Designing a nanobody against ICEBs1 excisionase

The target is ICEBs1 excisionase from Eubacteriales, or possibly one domain of it: MDDKVSVKTKEDYPIILTPSHVAEIMGCCSTSATKYINEANLELKRRGLLVNIIKNARIPRDRFFEIYGI

The starting nanobody, numbered sequentially along its chain, is: QVQLVESGGGLVQAGGSLRLSCAASGRTSDVFAMGWFRQAPGKERESVAAINRNGGYAHYADSVKGRFTISRDNSKNTVYLQMNSLKPEDTAVYYCAAKVPREGGPSPVSYYWGQGTQVTVSS

The two are predicted to dock like this:
């Protein structure tokens, strides 16, 4: 039987993630997705990485996956 | 708080297939991903595959892409790893893991682990 359903991987997402992308990745609602993005960006800032805080809840894709280990 | 029970391991010839299962119970509402790690003797535990809570996103290690498939059954709170075209280097103890958000501390992720199930691939 075909066990594969339309399952996305990291490479299916653009270089910059929006709350809509993160909601899909984490399996959550938009409000929670925005929270995940904001917490990850705060962690990136705390680590001393030079990240311009992007208004409207945005995060670099590879950094998001690195922070949440997915 | 989250209990994970693996099953389905065993001995199989190279080129064969196995399907691992991991049943989750307890406080699973915070789990944002589940997956599989493996550890061969004398080596570090390594990520194999992960799937998000609704099954719409998955990640695979490069060494298993195209051979292993992770999936979940929402009705049973169970995650599966279908392992095809097995090679002797896939021999390891396979551990189920559940990931939850961590507040505070140096990592935003906490892990829960199962006890592991042995997979042995003979040539």
């Amino acid at each position: 039987m075909d066990d594969k359903v339309s399952v996305k991987t990291k490479e299916d997402y653009p270089i910059i993630l929006t709350p809509s992308h993160v909601a899909e990745i984490m399996g959550c609602c938009s409000t929670s997705a925005t929270k995940y993005i904001n917490e990850a960006n705060l962690e990136l800032k705390r680590r001393g990485l030079l990240v311009n805080i992007i208004k409207n809840a945005r995060i670099p894709r590879d950094r998001f996956f690195e922070i949440y280990g997915i | 708080q989250v209990q994970l029970v693996e099953s389905g391991g065993g001995l199989v010839q190279a080129g064969g297939s196995l399907r691992l299962s991991c049943a989750a119970s307890g406080r699973t509402s915070d789990v944002f991903a589940m997956g599989w790690f493996r550890q061969a003797p004398g080596k570090e535990r390594e990520s194999v595959a992960a799937i998000n809570r609704n099954g719409g996103y998955a990640h695979y290690a490069d060494s298993v892409k195209g051979r292993f498939t992770i999936s979940r059954d929402n009705s049973k709170n169970t995650v599966y790893l279908q392992m095809n075209s097995l090679k002797p280097e896939d021999t390891a103890v396979y551990y189920c893991a559940a990931k939850v958000p961590r507040e505070g501390g140096p990592s935003p992720v906490s892990y829960y682990w199962g006890q592991g199930t042995q997979v042995t691939v003979s040539s």

Every structure and outcome here is a computer prediction, and none has been confirmed by experiment.

We begin with H59I+K99T, and predicted affinity falls sharply. In the starting design, our first baseline, H59 in CDR2 grazes the target's I70, while K99 in CDR3 hydrogen-bonds to the backbone of target G69. Threonine may be too short to reach that spot, but the variant has no reliable pose, and either edit could be responsible.

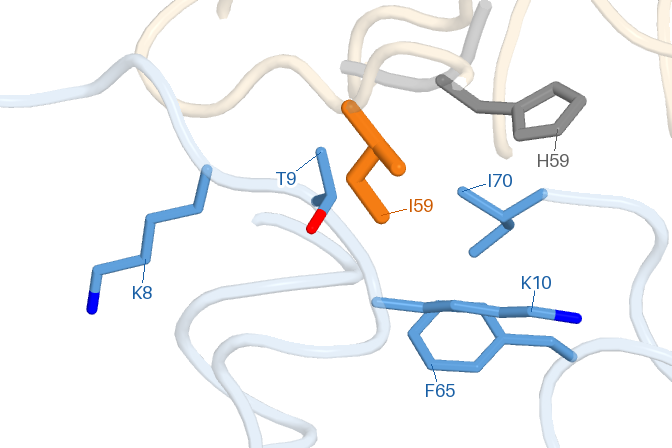
H59I near target K10, F65 and I70, with the old side chain in gray, the new one in orange and target residues in blue. Each close-up shows one of several predicted models, with close polar atoms joined by dashes; only those that persist from model to model count as bonds in the text.

Next, F32M+G56A scores below the baseline. F32 in CDR1 rests on a hydrophobic patch formed by target M26, Y68 and I70, and G56 in CDR2 makes a backbone hydrogen bond with target K8. Trading a rigid ring for flexible methionine could loosen the packing, though the uncertain model cannot separate the edits.

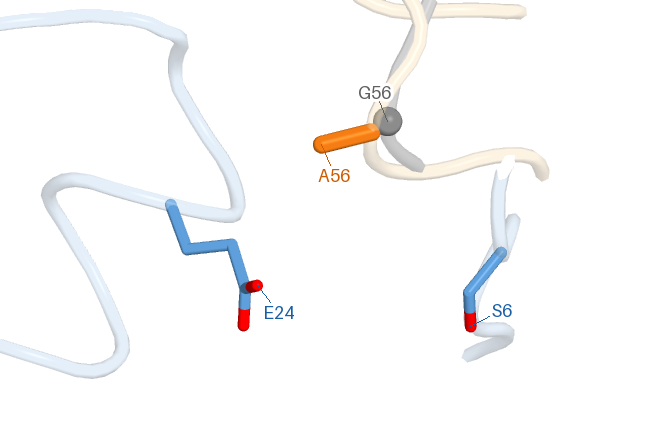
G56A beside target S6 and E24.

With R53L+G56I, predicted affinity falls a long way. R53 in CDR2 lies against target G27 and hydrogen-bonds to its backbone, which a leucine side chain cannot do. Isoleucine, meanwhile, replaces the glycine that pairs with target K8. The variant cannot be placed with confidence, so the cause stays open.

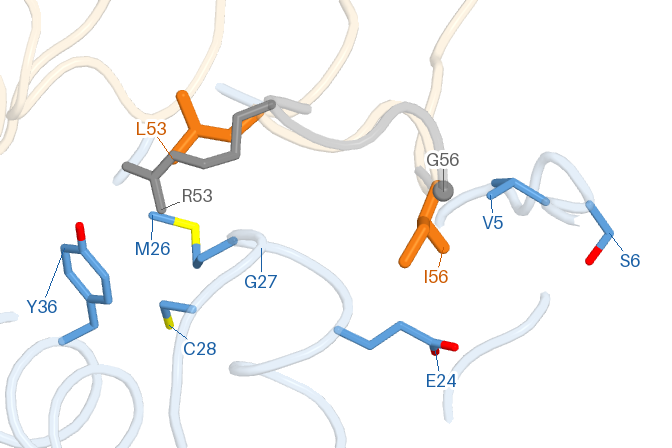
R53L and G56I with target V5, S6, E24, M26 and G27.

F32L on its own scores below the baseline. Leucine is still hydrophobic, yet the ring's contacts with target M26, Y68 and I70 give way to an uncertain pose. Because this edit stands alone, we can infer that the patch prefers a broad aromatic surface to a smaller aliphatic one.

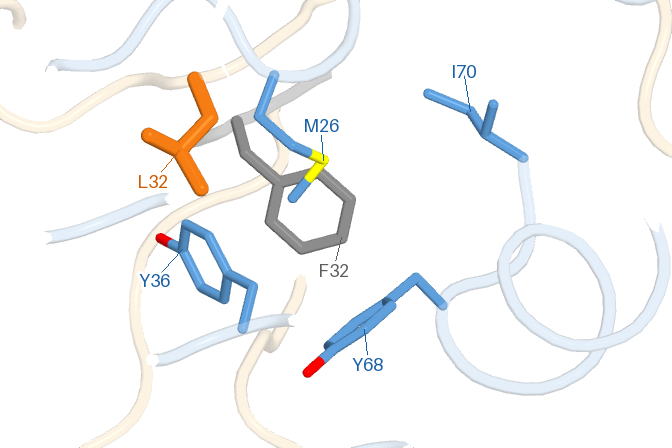
F32L among target M26, Y36, Y68 and I70.

The following step is A33P+N52L, and predicted affinity falls. A33 in CDR1 only brushes target I70, but N52 in CDR2 hydrogen-bonds to the backbone of target E24 and I25 and leans on I25. Leucine has no amide for those bonds, and proline may strain CDR1. Without a dependable pose, both remain suspects.

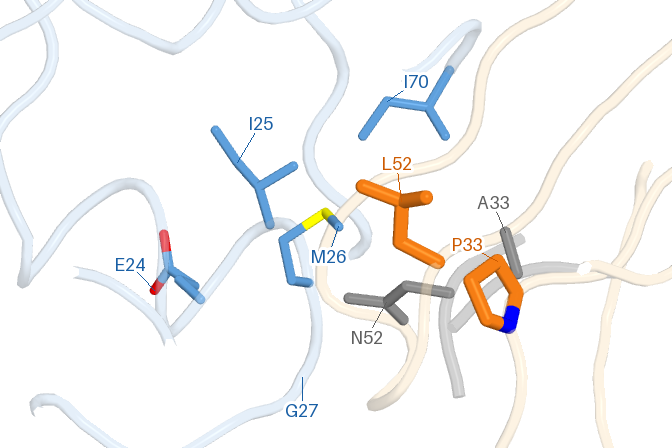
A33P and N52L, laid onto the earlier design's pose, near target E24, I25 and I70.

E103A leaves predicted affinity about where it was. This CDR3 glutamate has only a glancing contact with target K35, and alanine has no lasting contact at all. The charge seems to contribute little here, and the starting design remains the baseline.

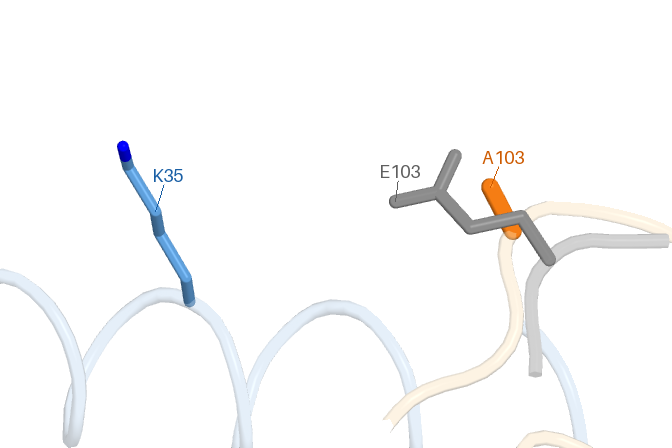
E103A beside target K35.

Now we try G105S+P108L, also in CDR3, and predicted affinity rises. Where glycine had no steady partner, S105 hydrogen-bonds to target E43 and R46 and rests against R46. L108 keeps proline's contacts with target I67 and Y68 and extends to E39 and A40. The backbone of binder P106 also gains a hydrogen bond to target R47, while binder R53 and Y57 lose packing on target G27 and I25, respectively. A small hydroxyl and a longer hydrophobic side chain plausibly suit this helical surface, though we cannot divide the credit. Both edits enter the baseline.

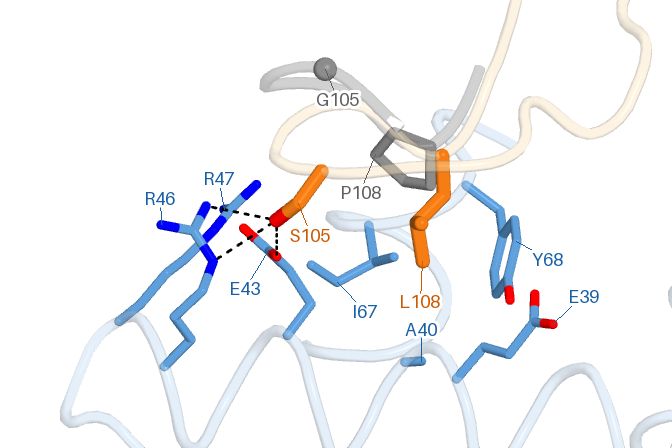
G105S and P108L with target E39, A40, E43, R46, I67 and Y68.

Back in CDR2, N54S+G55D scores far below the new baseline. N54 and G55 merely skim target G27 and V7, so the old contacts do not explain the drop, and the new pose is unreliable. Aspartate might disturb the turn or sit badly near target D3.

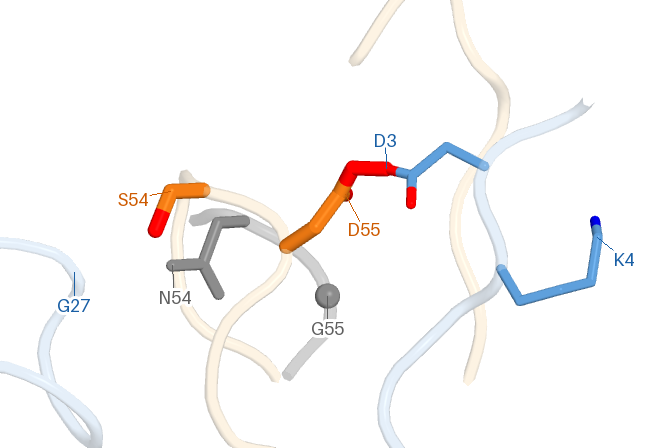
N54S and G55D near target D3, K4 and G27.

For F32H+S105D, predicted affinity falls steeply, and no clear binding pose emerges. Histidine brings a smaller, more polar ring to the patch of target M26, Y68 and I70. Aspartate puts a negative charge where serine bonded to target E43 and R46, which could attract the arginine but repel the glutamate. Either edit may be costly.

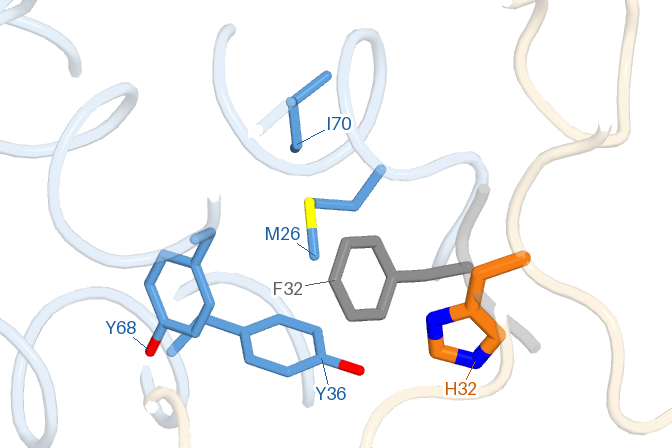
F32H among target M26, Y36, Y68 and I70.

H59M scores level with the baseline. Methionine grazes target I70 just as histidine does, and binder Y57 loses its packing on target K8. Position 59 apparently tolerates this swap without gaining from it, so histidine stays.

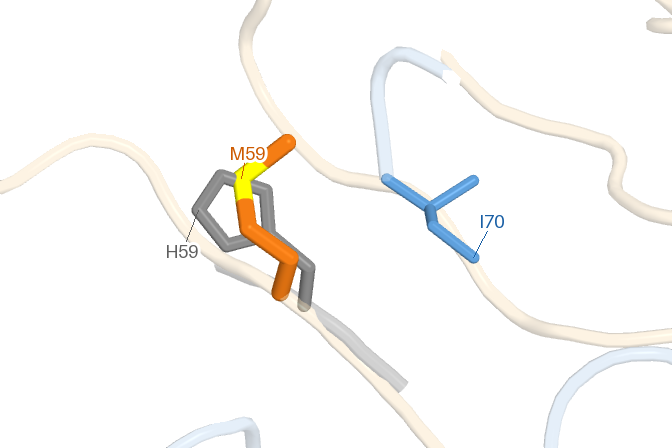
H59M beside target I70.

With P106G, predicted affinity is essentially unchanged. The backbone hydrogen bond at this CDR3 position moves from target R47 to E43. Binder S105 loses its bonds to E43 and R46, while R53 regains packing on target G27. These shifts may cancel out, and we keep the proline.

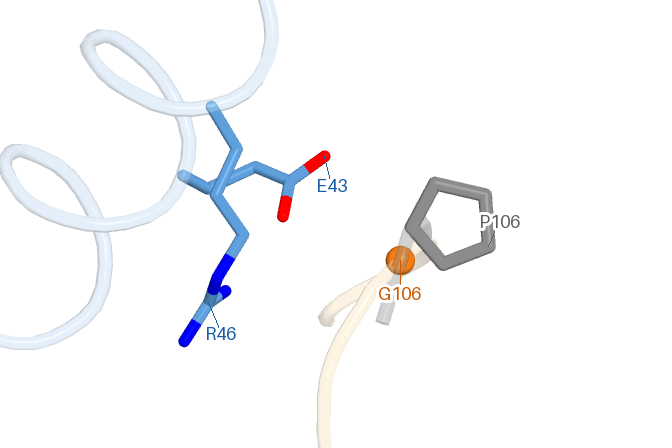
P106G near target E43 and R46.

Then N52H+L108I scores far below the baseline. Histidine is bulkier than the asparagine that bonds to the backbone of target E24 and I25. Isoleucine branches closer to the main chain than leucine and may fit less well against target E39, A40, I67 and Y68. The modelled pose is too doubtful to tell which matters.

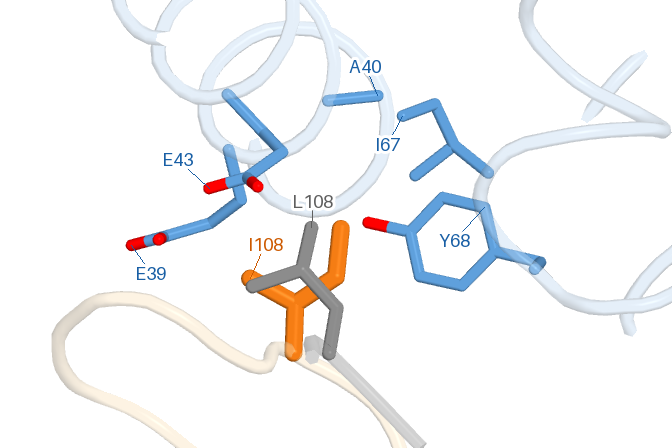
L108I with target E39, A40, E43, I67 and Y68.

On to Y57F, where predicted affinity rises. This CDR2 tyrosine sits among target K8, T9, Y13, F65 and I70 and hydrogen-bonds to the backbone of I70. Phenylalanine gives up that bond, keeps the packing and adds target K10 and I25, while binder R53 settles back onto target G27. The likely lesson is that a largely hydrophobic site can value a snug ring more than a hydrogen bond. F57 joins the baseline.

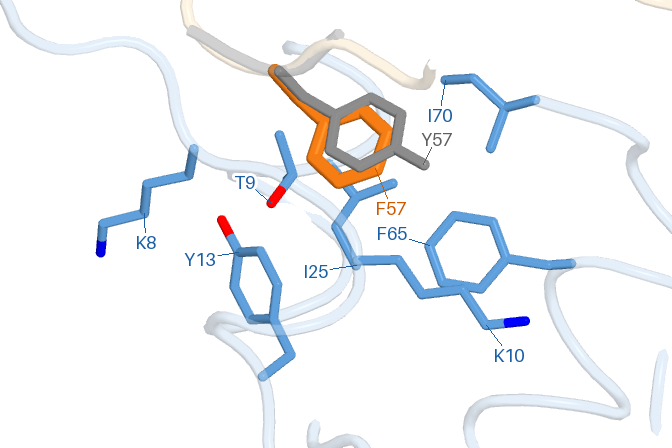
Y57F among target K8, T9, K10, Y13, I25, F65 and I70.

G56R+K99F scores above that baseline. R56 preserves the backbone bond with target K8 and adds packing on target V5, so glycine is not essential there. F99 loses lysine's hydrogen bond to target G69 but still lies against that residue. Binder F32 slips off target I70. The added surface at 56 or the removal of a charge at 99 could explain the gain, and both edits carry forward.

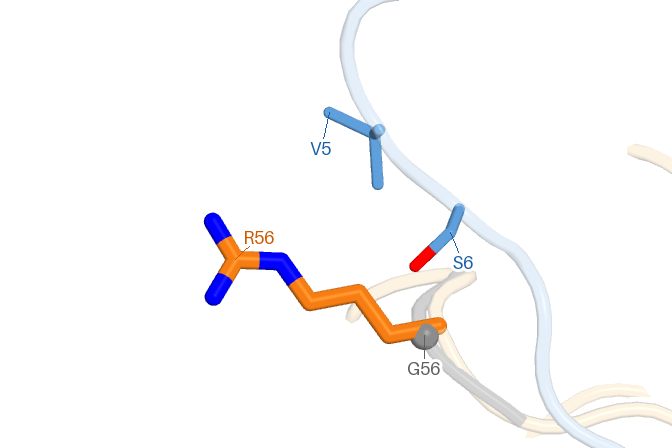
G56R beside target V5 and S6.

With F32W+F99L, predicted affinity rises. Phenylalanine at 32 was touching target M26 and Y68. Tryptophan covers I25 and I70 as well and hydrogen-bonds to the backbone of Y68, probably through its ring NH. L99 keeps the contact with target G69. Around them, binder A50 gains packing on target I70 as binder A33 and F57 lose it, H59 reaches target K10, and R53 bonds to the backbone of target M26. The larger ring fits what F32L suggested, although the leucine at 99 may share the credit. This becomes the baseline.

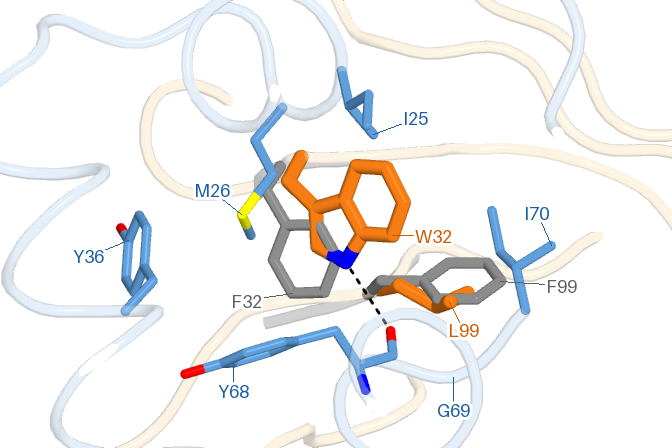
F32W and F99L with target I25, M26, Y68, G69 and I70.

R53S+V109S scores far below it. Serine at 53 only skims target M26 and G27, where arginine provided a backbone hydrogen bond and packing. In CDR3, S109 exchanges valine's packing on target Y68 for a bond to its backbone. Binder W32 loses its own bond to Y68, and both W32 and N52 stop packing on target I25. Shortening one side chain and making another polar seems to loosen their neighbors too, and neither edit is kept.

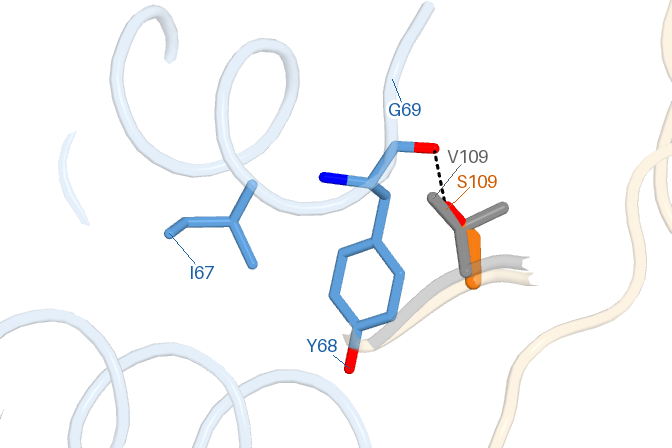
V109S near target I67, Y68 and G69.

The best design overall therefore carries F32W+G56R+Y57F+K99L+G105S+P108L. It scores far above the start, with a confidently predicted interface, and its sequence is: QVQLVESGGGLVQAGGSLRLSCAASGRTSDVWAMGWFRQAPGKERESVAAINRNGRFAHYADSVKGRFTISRDNSKNTVYLQMNSLKPEDTAVYYCAALVPREGSPSLVSYYWGQGTQVTVSS

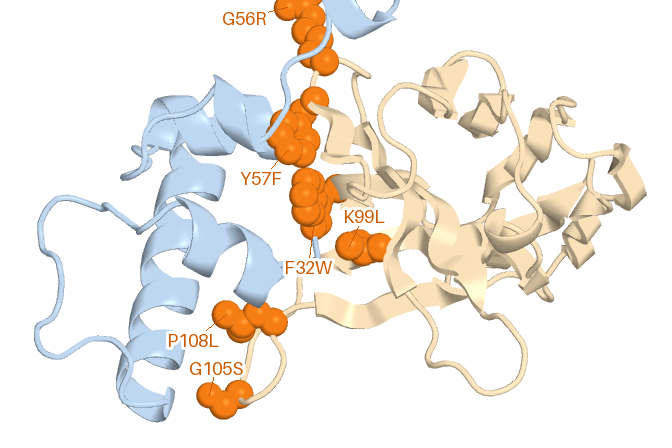
The whole final complex, with the target in pale blue, the binder in pale orange and side chains that differ from the start as orange spheres.

So what does this target want? The predictions favor broad hydrophobic cover of its I25, M26, F65 and I67 through I70. On the binder, that means a large aromatic at 32, with tryptophan in the best design, and phenylalanine over tyrosine at 57. Leucine at 108 and valine at 109 lie against target Y68, and leucine at 99 covers target G69.

Around that core, the favored designs hydrogen-bond to the target's backbone: binder N52 to E24 and I25, R53 to M26, and the main chain at 56 and 58 to K8. A small polar serine at 105 meets target E43 and R46. Binder positions 59, 103 and 106 each accept a substitution with little predicted effect, even though E103 forms a salt bridge with target K35 in the final model.

The clearest thing to avoid is a smaller aliphatic side chain at 32. The predictions also discourage replacing N52 or R53, aspartate at 55 or 105, isoleucine at 108 and serine at 109, but those warnings are less certain because each comes from paired edits.